Mutating a nanobody against a Nif11-like precursor from Treponema primitia

The target is the Nif11-like leader peptide family natural product precursor of Treponema primitia, possibly one domain of it: MAMHSAIEFIDRIRRDRSFRIAGYSVNTPEQFSAWIKAAGYNFTAGEIDDAFRVILLKAADEEAAEEIKEIRQWYTLQAQGMRS

The starting nanobody, numbered sequentially rather than by an antibody scheme, is: QVQLVESGGGSVQAGGSLRLSCAASGYTLIINIYGWFRQAPGKEREGVAALRTSSGKTYYADSVKGRFTVSLDNAKNTVYLQMNSLKPEDTALYYCAARPFGPSRILRPEEYDYWGQGTQVTVSA

Predicted starting complex, target first:
């Protein structure tokens, strides 16, 4: 339960297509939270925010930085949800 | 839960033009990159062009630079590939593809998550 779990989650999203696609299919913030926990990840909103900042600061090039920003945007949309 | 449907393929003489369309539907808000790919008979699928929606940045294979232009109409959720100065070697089945986050290898087909069924482009000499 820590920032390292958030970093591992972000890395899994980047490298594992099947995991990423499962995440796209989740329709509510409650389902999204449950899916993350069922996959073995546990972190707070502050910890995932910090994880994105750390990973972004260490990005090797512009393309890597843009990918991280896009994952962050996607995470925010999934975690906050779209009302019906 | 993104669906992509290509259209606009057909036959044209060398030097001609075609515009392909890729209509995206479903949960398209999460898509940050669209790509166009093509596959000629007996060859591997190759990247042609891509557009990153967040920045408007475009990417092109060297073989099509200056001839092809990728664009997006956000209101219609439709990606276009304008193909000018077509050559017989452009003959292929053309695919639209999409992914929520733009990968580092933008023109590699294995990096994309959603795919259309393809539309045929045939360029005769």

Every structure and binding effect described here is a computational prediction, not a measurement.

The first trial is S104V in the binder's CDR3, where serine only grazes target E63. The predicted interaction with the target is preserved, and the starting design remains the incumbent. Valine's backbone hydrogen-bonds to E63, but binder S54 and Y59 lose their hydrogen bonds, so gains and losses may cancel.

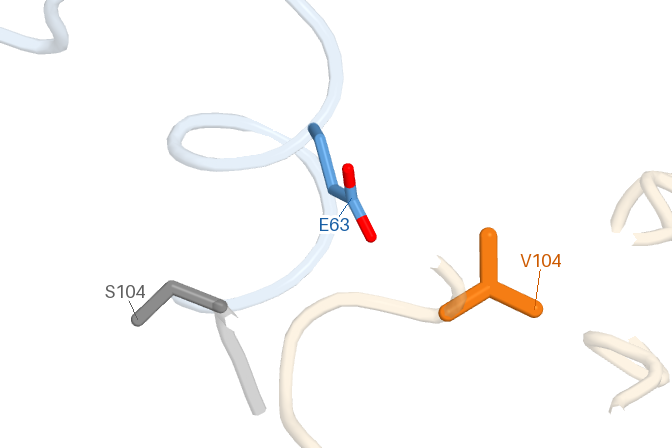
S104V near target E63, with the old binder laid onto the new pose, the old side chain gray, the new orange and target residues blue. In every panel, a dashed line is a polar contact in that particular model; a bond that most other predictions lack is treated as absent in the text.

Next come Y27L in CDR1, and F101R and Y112A in CDR3. Both tyrosines touch the target lightly, while F101 packs against target I13, R20, Y24, E70, I71 and W74. Against the incumbent, the predicted advantage goes to the incumbent. No reliable pose emerges. Putting a charge into F101's largely nonpolar pocket is a plausible cause, though it is not isolated.

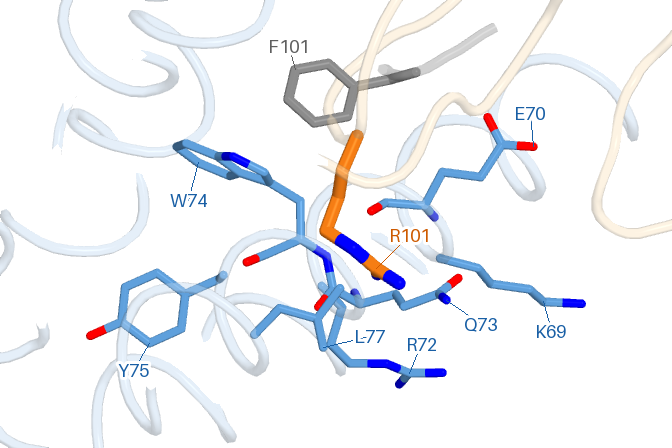
F101R laid onto the earlier pose, near target E70, Q73, W74 and L77.

D113E lengthens a CDR3 acid that forms salt bridges with target R17 and R20 and hydrogen bonds with R17 and Y24. The computed verdict is neutral, and the incumbent stays. Glutamate loses those polar links but packs against target I21 and Y24, which perhaps compensates.

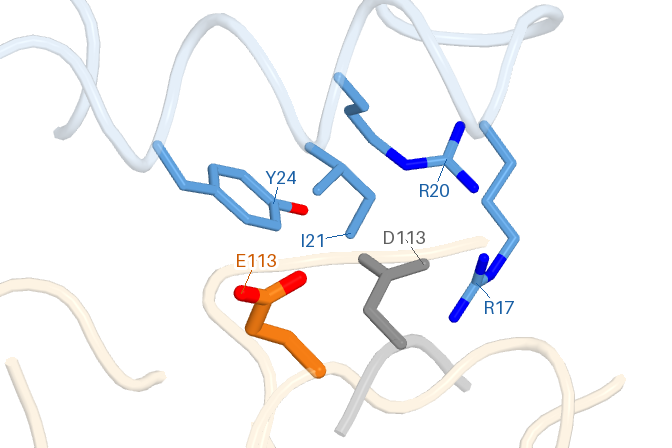
D113E with target R17, R20, I21 and Y24.

The next trial combines N32L, F101L and E111P. N32 in CDR1 rests against target E70, F101 fills its pocket, and E111 in CDR3 brushes target R20. The trio leaves the nanobody a weaker predicted binder and is dropped. Without a dependable pose, the smaller pocket residue, the lost amide and the proline are all suspects.

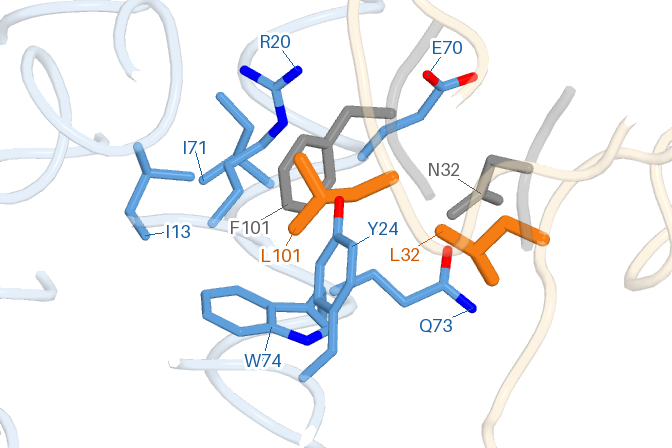
F101L and N32L with target I13, R20, Y24, E70, I71 and W74.

G102H, Y112D and Y114F all lie in CDR3. G102's backbone hydrogen-bonds to target E70, Y112 skims target R17, and Y114 packs against target Y24. The variant is predicted to underperform the incumbent and cannot be placed confidently. Histidine may crowd a spot that suits glycine, but the other mutations could contribute.

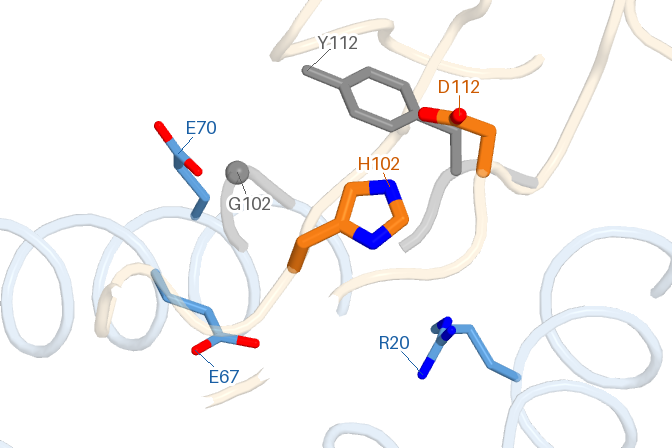
G102H and Y112D laid onto the earlier pose, with target R20, E67 and E70.

T28P replaces a CDR1 threonine that has no consistent target contact. The modelled interaction is strengthened, and this variant becomes the incumbent. Proline packs against S84 at the target's tail, and binder R99 gains a hydrogen bond to the backbone of target R14. Proline restricts backbone motion, so it may hold CDR1 in a useful shape.

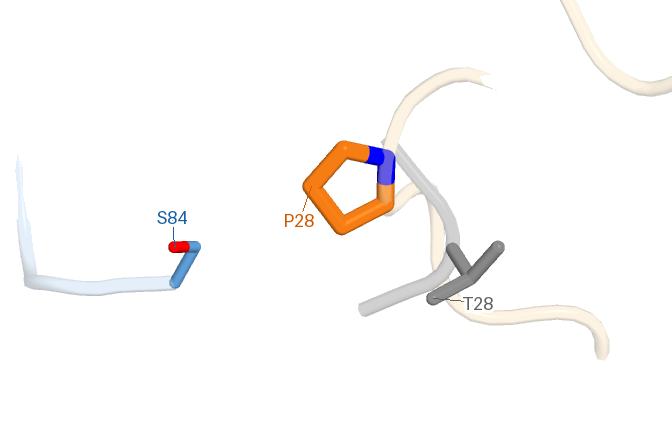
T28P with target S84.

D113E returns, now alongside P28, with the aspartate again engaging target R17, R20 and Y24. In predicted binding, the incumbent has the advantage. Glutamate keeps the salt bridges but loses the hydrogen bonds, and binder K57's bridge to target E62 disappears. The longer side chain may nudge the nanobody out of position.

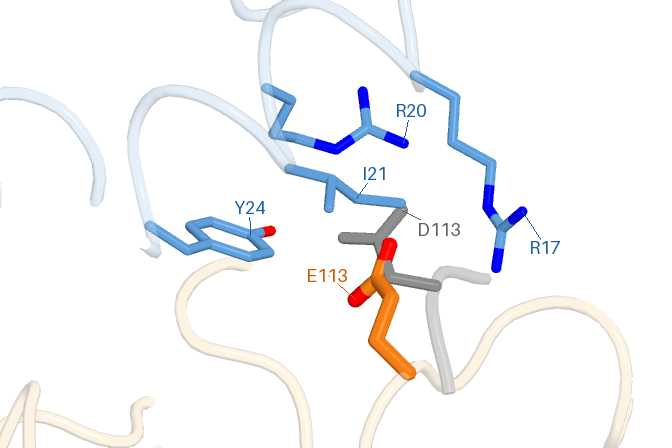
D113E with target R17, R20, I21 and Y24.

Now S104V, Y112V and D113E are made together in CDR3. S104 lies loosely by target R14, E63, A64 and E67, Y112 grazes R17, and D113 bridges R17 and R20. The computed verdict is a gain, and all three are carried forward.

The pose shifts. V104 packs against target E63 and E66, V112's backbone hydrogen-bonds to R17, and E113 keeps the salt bridges and the hydrogen bond to Y24. Neither S104V nor D113E has helped alone, and Y112V is untested alone, so the credit belongs to the set.

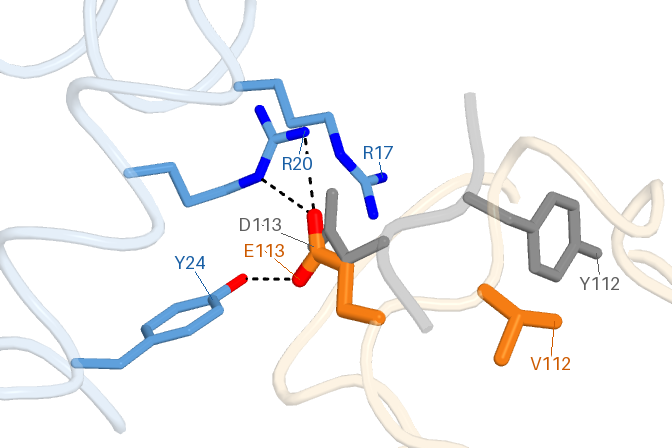
D113E and Y112V with target R17, R20 and Y24.

The next trial joins L29F in CDR1 with S54T and S55N in CDR2. L29 packs against target R83 and S84, while S54 and S55 hydrogen-bond to target E70 and E66, respectively. These mutations leave a much weaker predicted binder and are discarded. T54 bonds to both glutamates, but F29 and N55 make only glancing contact, and binder K57 loses its bridge to E66. The larger side chains may fit poorly.

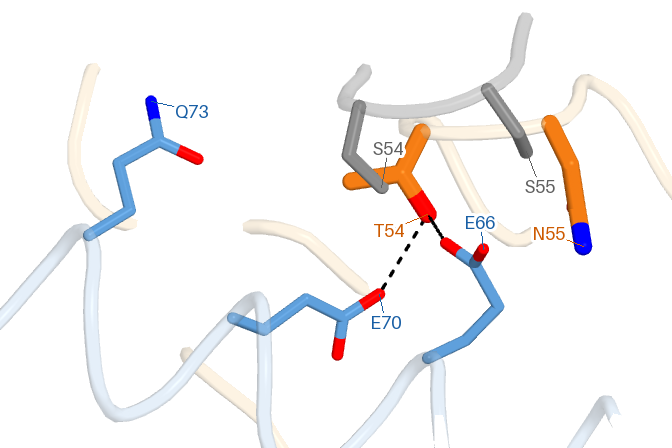
S54T and S55N with target E66, E70 and Q73.

F101L alone changes the ring lodged among target I13, R20, Y24, E70, I71 and W74. The variant is predicted to fall far short of the incumbent. Leucine keeps most of these neighbors and adds a backbone hydrogen bond to Y24, but no longer reaches I13. The pocket seems to need the reach and flat face of an aromatic ring.

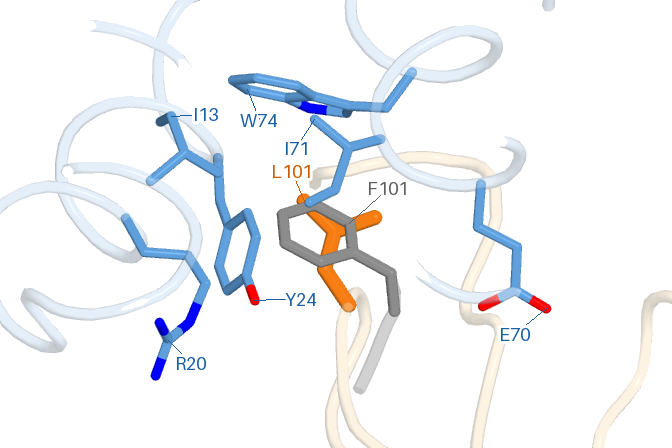
F101L with target I13, R20, Y24, E70, I71 and W74.

R99E reverses the charge of a CDR3 arginine sitting close to the like-charged target R20. The predicted interaction is greatly weakened, and the mutation is dropped. No credible pose remains to explain why. Target E67, which R99 bridged in the starting design, might repel a glutamate, or the arginine may support its own loop.

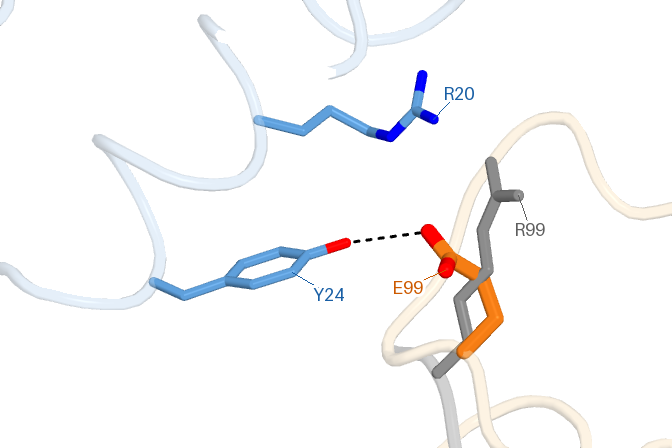
R99E with target R20 and Y24.

I30P changes a CDR1 isoleucine that packs against target W74. Against the incumbent, the predicted advantage goes to the variant, which takes its place. P30 packs against target L77, while binder P28 now contacts target R83 and hydrogen-bonds to S84 through its backbone. A second proline probably shapes the loop to meet the target's tail.

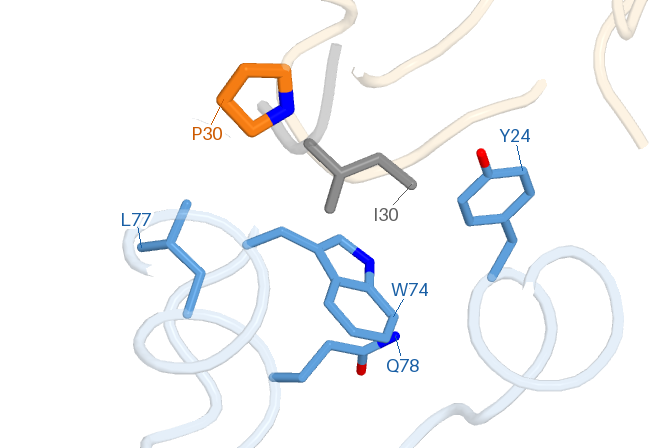
I30P with target Y24, W74, L77 and Q78.

F101L is tried on this new background, where phenylalanine occupies the same pocket. The computed verdict is a loss, so F101 stays. Leucine misses target I13 and E70, and binder V104 loses its packing against target E66 and E67. Incomplete filling of the pocket is again the likely cause.

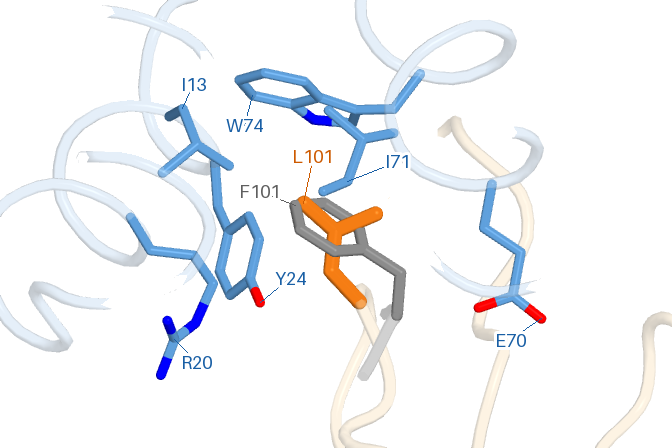
F101L with target I13, R20, Y24, E70, I71 and W74.

N32Y, F101Q and Y114A alter the binder's contact with target E70, its pocket ring and its packing against target Y24, respectively. They leave a far weaker predicted binder and are not kept. No pose is trustworthy. A polar glutamine probably suits the pocket badly, though the added bulk at 32 and the lost ring at 114 may matter too.

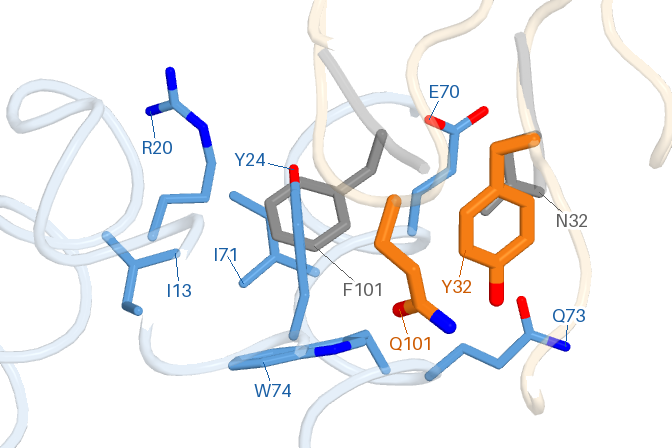
F101Q and N32Y laid onto the earlier pose, with target I13, R20, Y24, E70, I71 and W74.

Y27D replaces a CDR1 tyrosine that now packs against target Y24. The variant is predicted to underperform the incumbent by a wide margin. Aspartate hardly reaches Y24, binder Y114 also loses contact with it, and P28's hydrogen bonds to target S84 vanish. A short, charged side chain seems a poor partner for this aromatic surface.

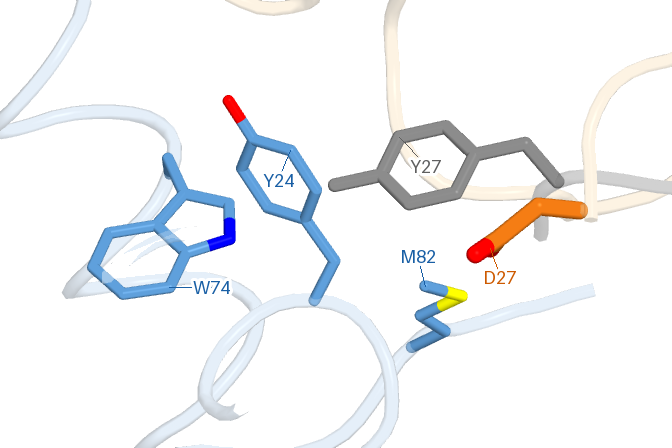
Y27D with target Y24, W74 and M82.

Y27V puts a small nonpolar residue in place of the same ring against target Y24. The modelled interaction is weakened, and Y27 stays. Valine makes no lasting contact, and binder P28 loses its hold on target R83 and S84. Both substitutions suggest that the ring's size helps position CDR1.

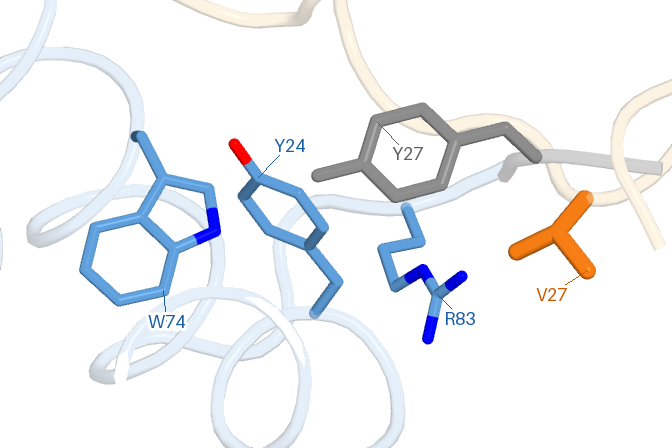
Y27V with target Y24, W74 and R83.

N32E places an acid where the CDR1 asparagine rests against target E70. In predicted binding, the incumbent keeps a large advantage. The variant has no reliable pose, and repulsion from E70 is a natural explanation. The uncharged leucine and tyrosine also appeared in losing variants, so size may matter, but those carried other mutations.

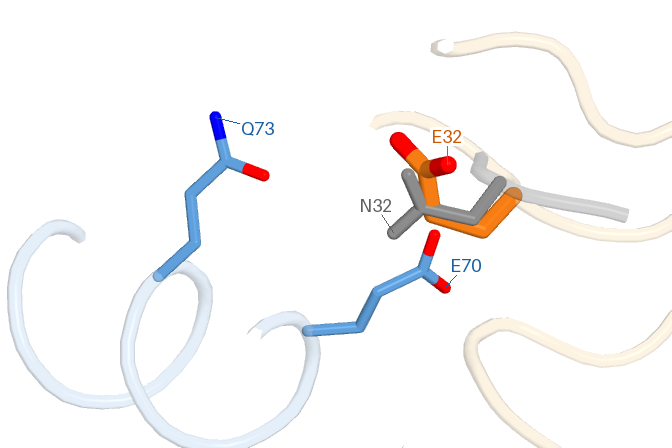
N32E with target E70 and Q73.

K57N removes a CDR2 lysine that forms salt bridges with target E62 and E66. The computed verdict is a loss, and lysine stays. Asparagine only brushes E62, probably because it lacks both the length and the positive charge to engage this acidic stretch of helix.

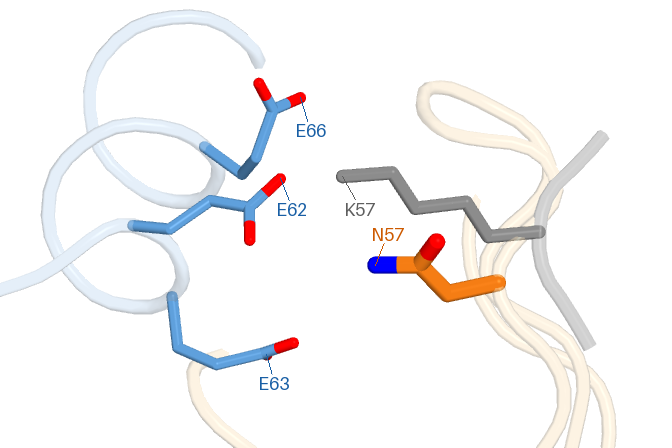
K57N with target E62, E63 and E66.

G102P replaces the CDR3 glycine beside F101, now in light contact with target E67 and E70. It leaves the nanobody a much weaker predicted binder, with no convincing pose, and is rejected. Glycine allows backbone angles that proline forbids, and the loop may need them to seat F101.

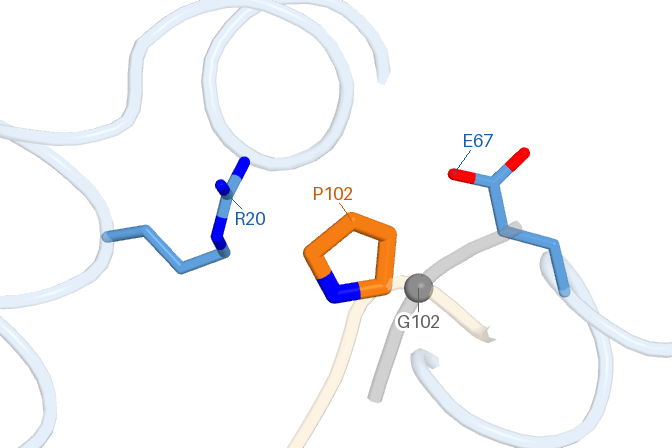
G102P with target R20 and E67.

The best design carries T28P, I30P, S104V, Y112V and D113E, and is predicted to bind far better than the start, with a confidently modelled interface: QVQLVESGGGSVQAGGSLRLSCAASGYPLPINIYGWFRQAPGKEREGVAALRTSSGKTYYADSVKGRFTVSLDNAKNTVYLQMNSLKPEDTALYYCAARPFGPVRILRPEEVEYWGQGTQVTVSA

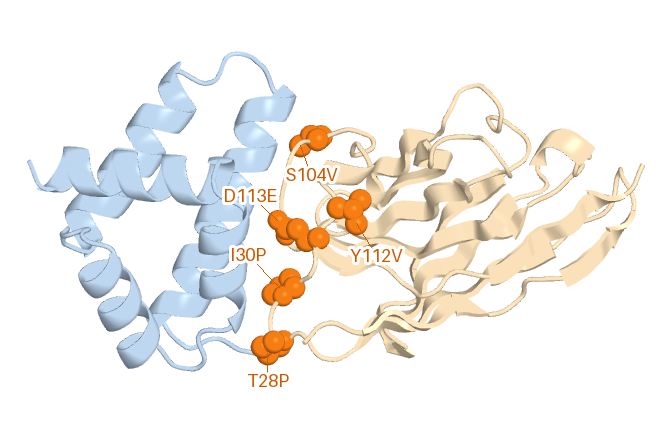
The final complex, with the target pale blue, the binder pale orange and side chains that differ from the start as orange spheres.

The predictions favor a binder that fills the pocket among target I13, R20, Y24, I71 and W74 with an aromatic ring, F101, next to a flexible G102. Target Y24 is a hub for binder Y27, P100, E113 and Y114, and a large ring is preferred at 27. Prolines at binder 28 and 30 suit target L77 and the tail at R83 and S84.

Charge should match the local surface. Binder K57 and R52 pair with the acidic helix bearing target E62, E66 and E70, where V104 also packs, while binder E113 pairs with target R20. V104, V112 and E113 are favored as a set. The predictions argue against shrinking F101 or Y27, putting proline at 102, removing K57's charge, or placing an acid at binder 32 or 99, even though the latter looks like a way to relieve repulsion.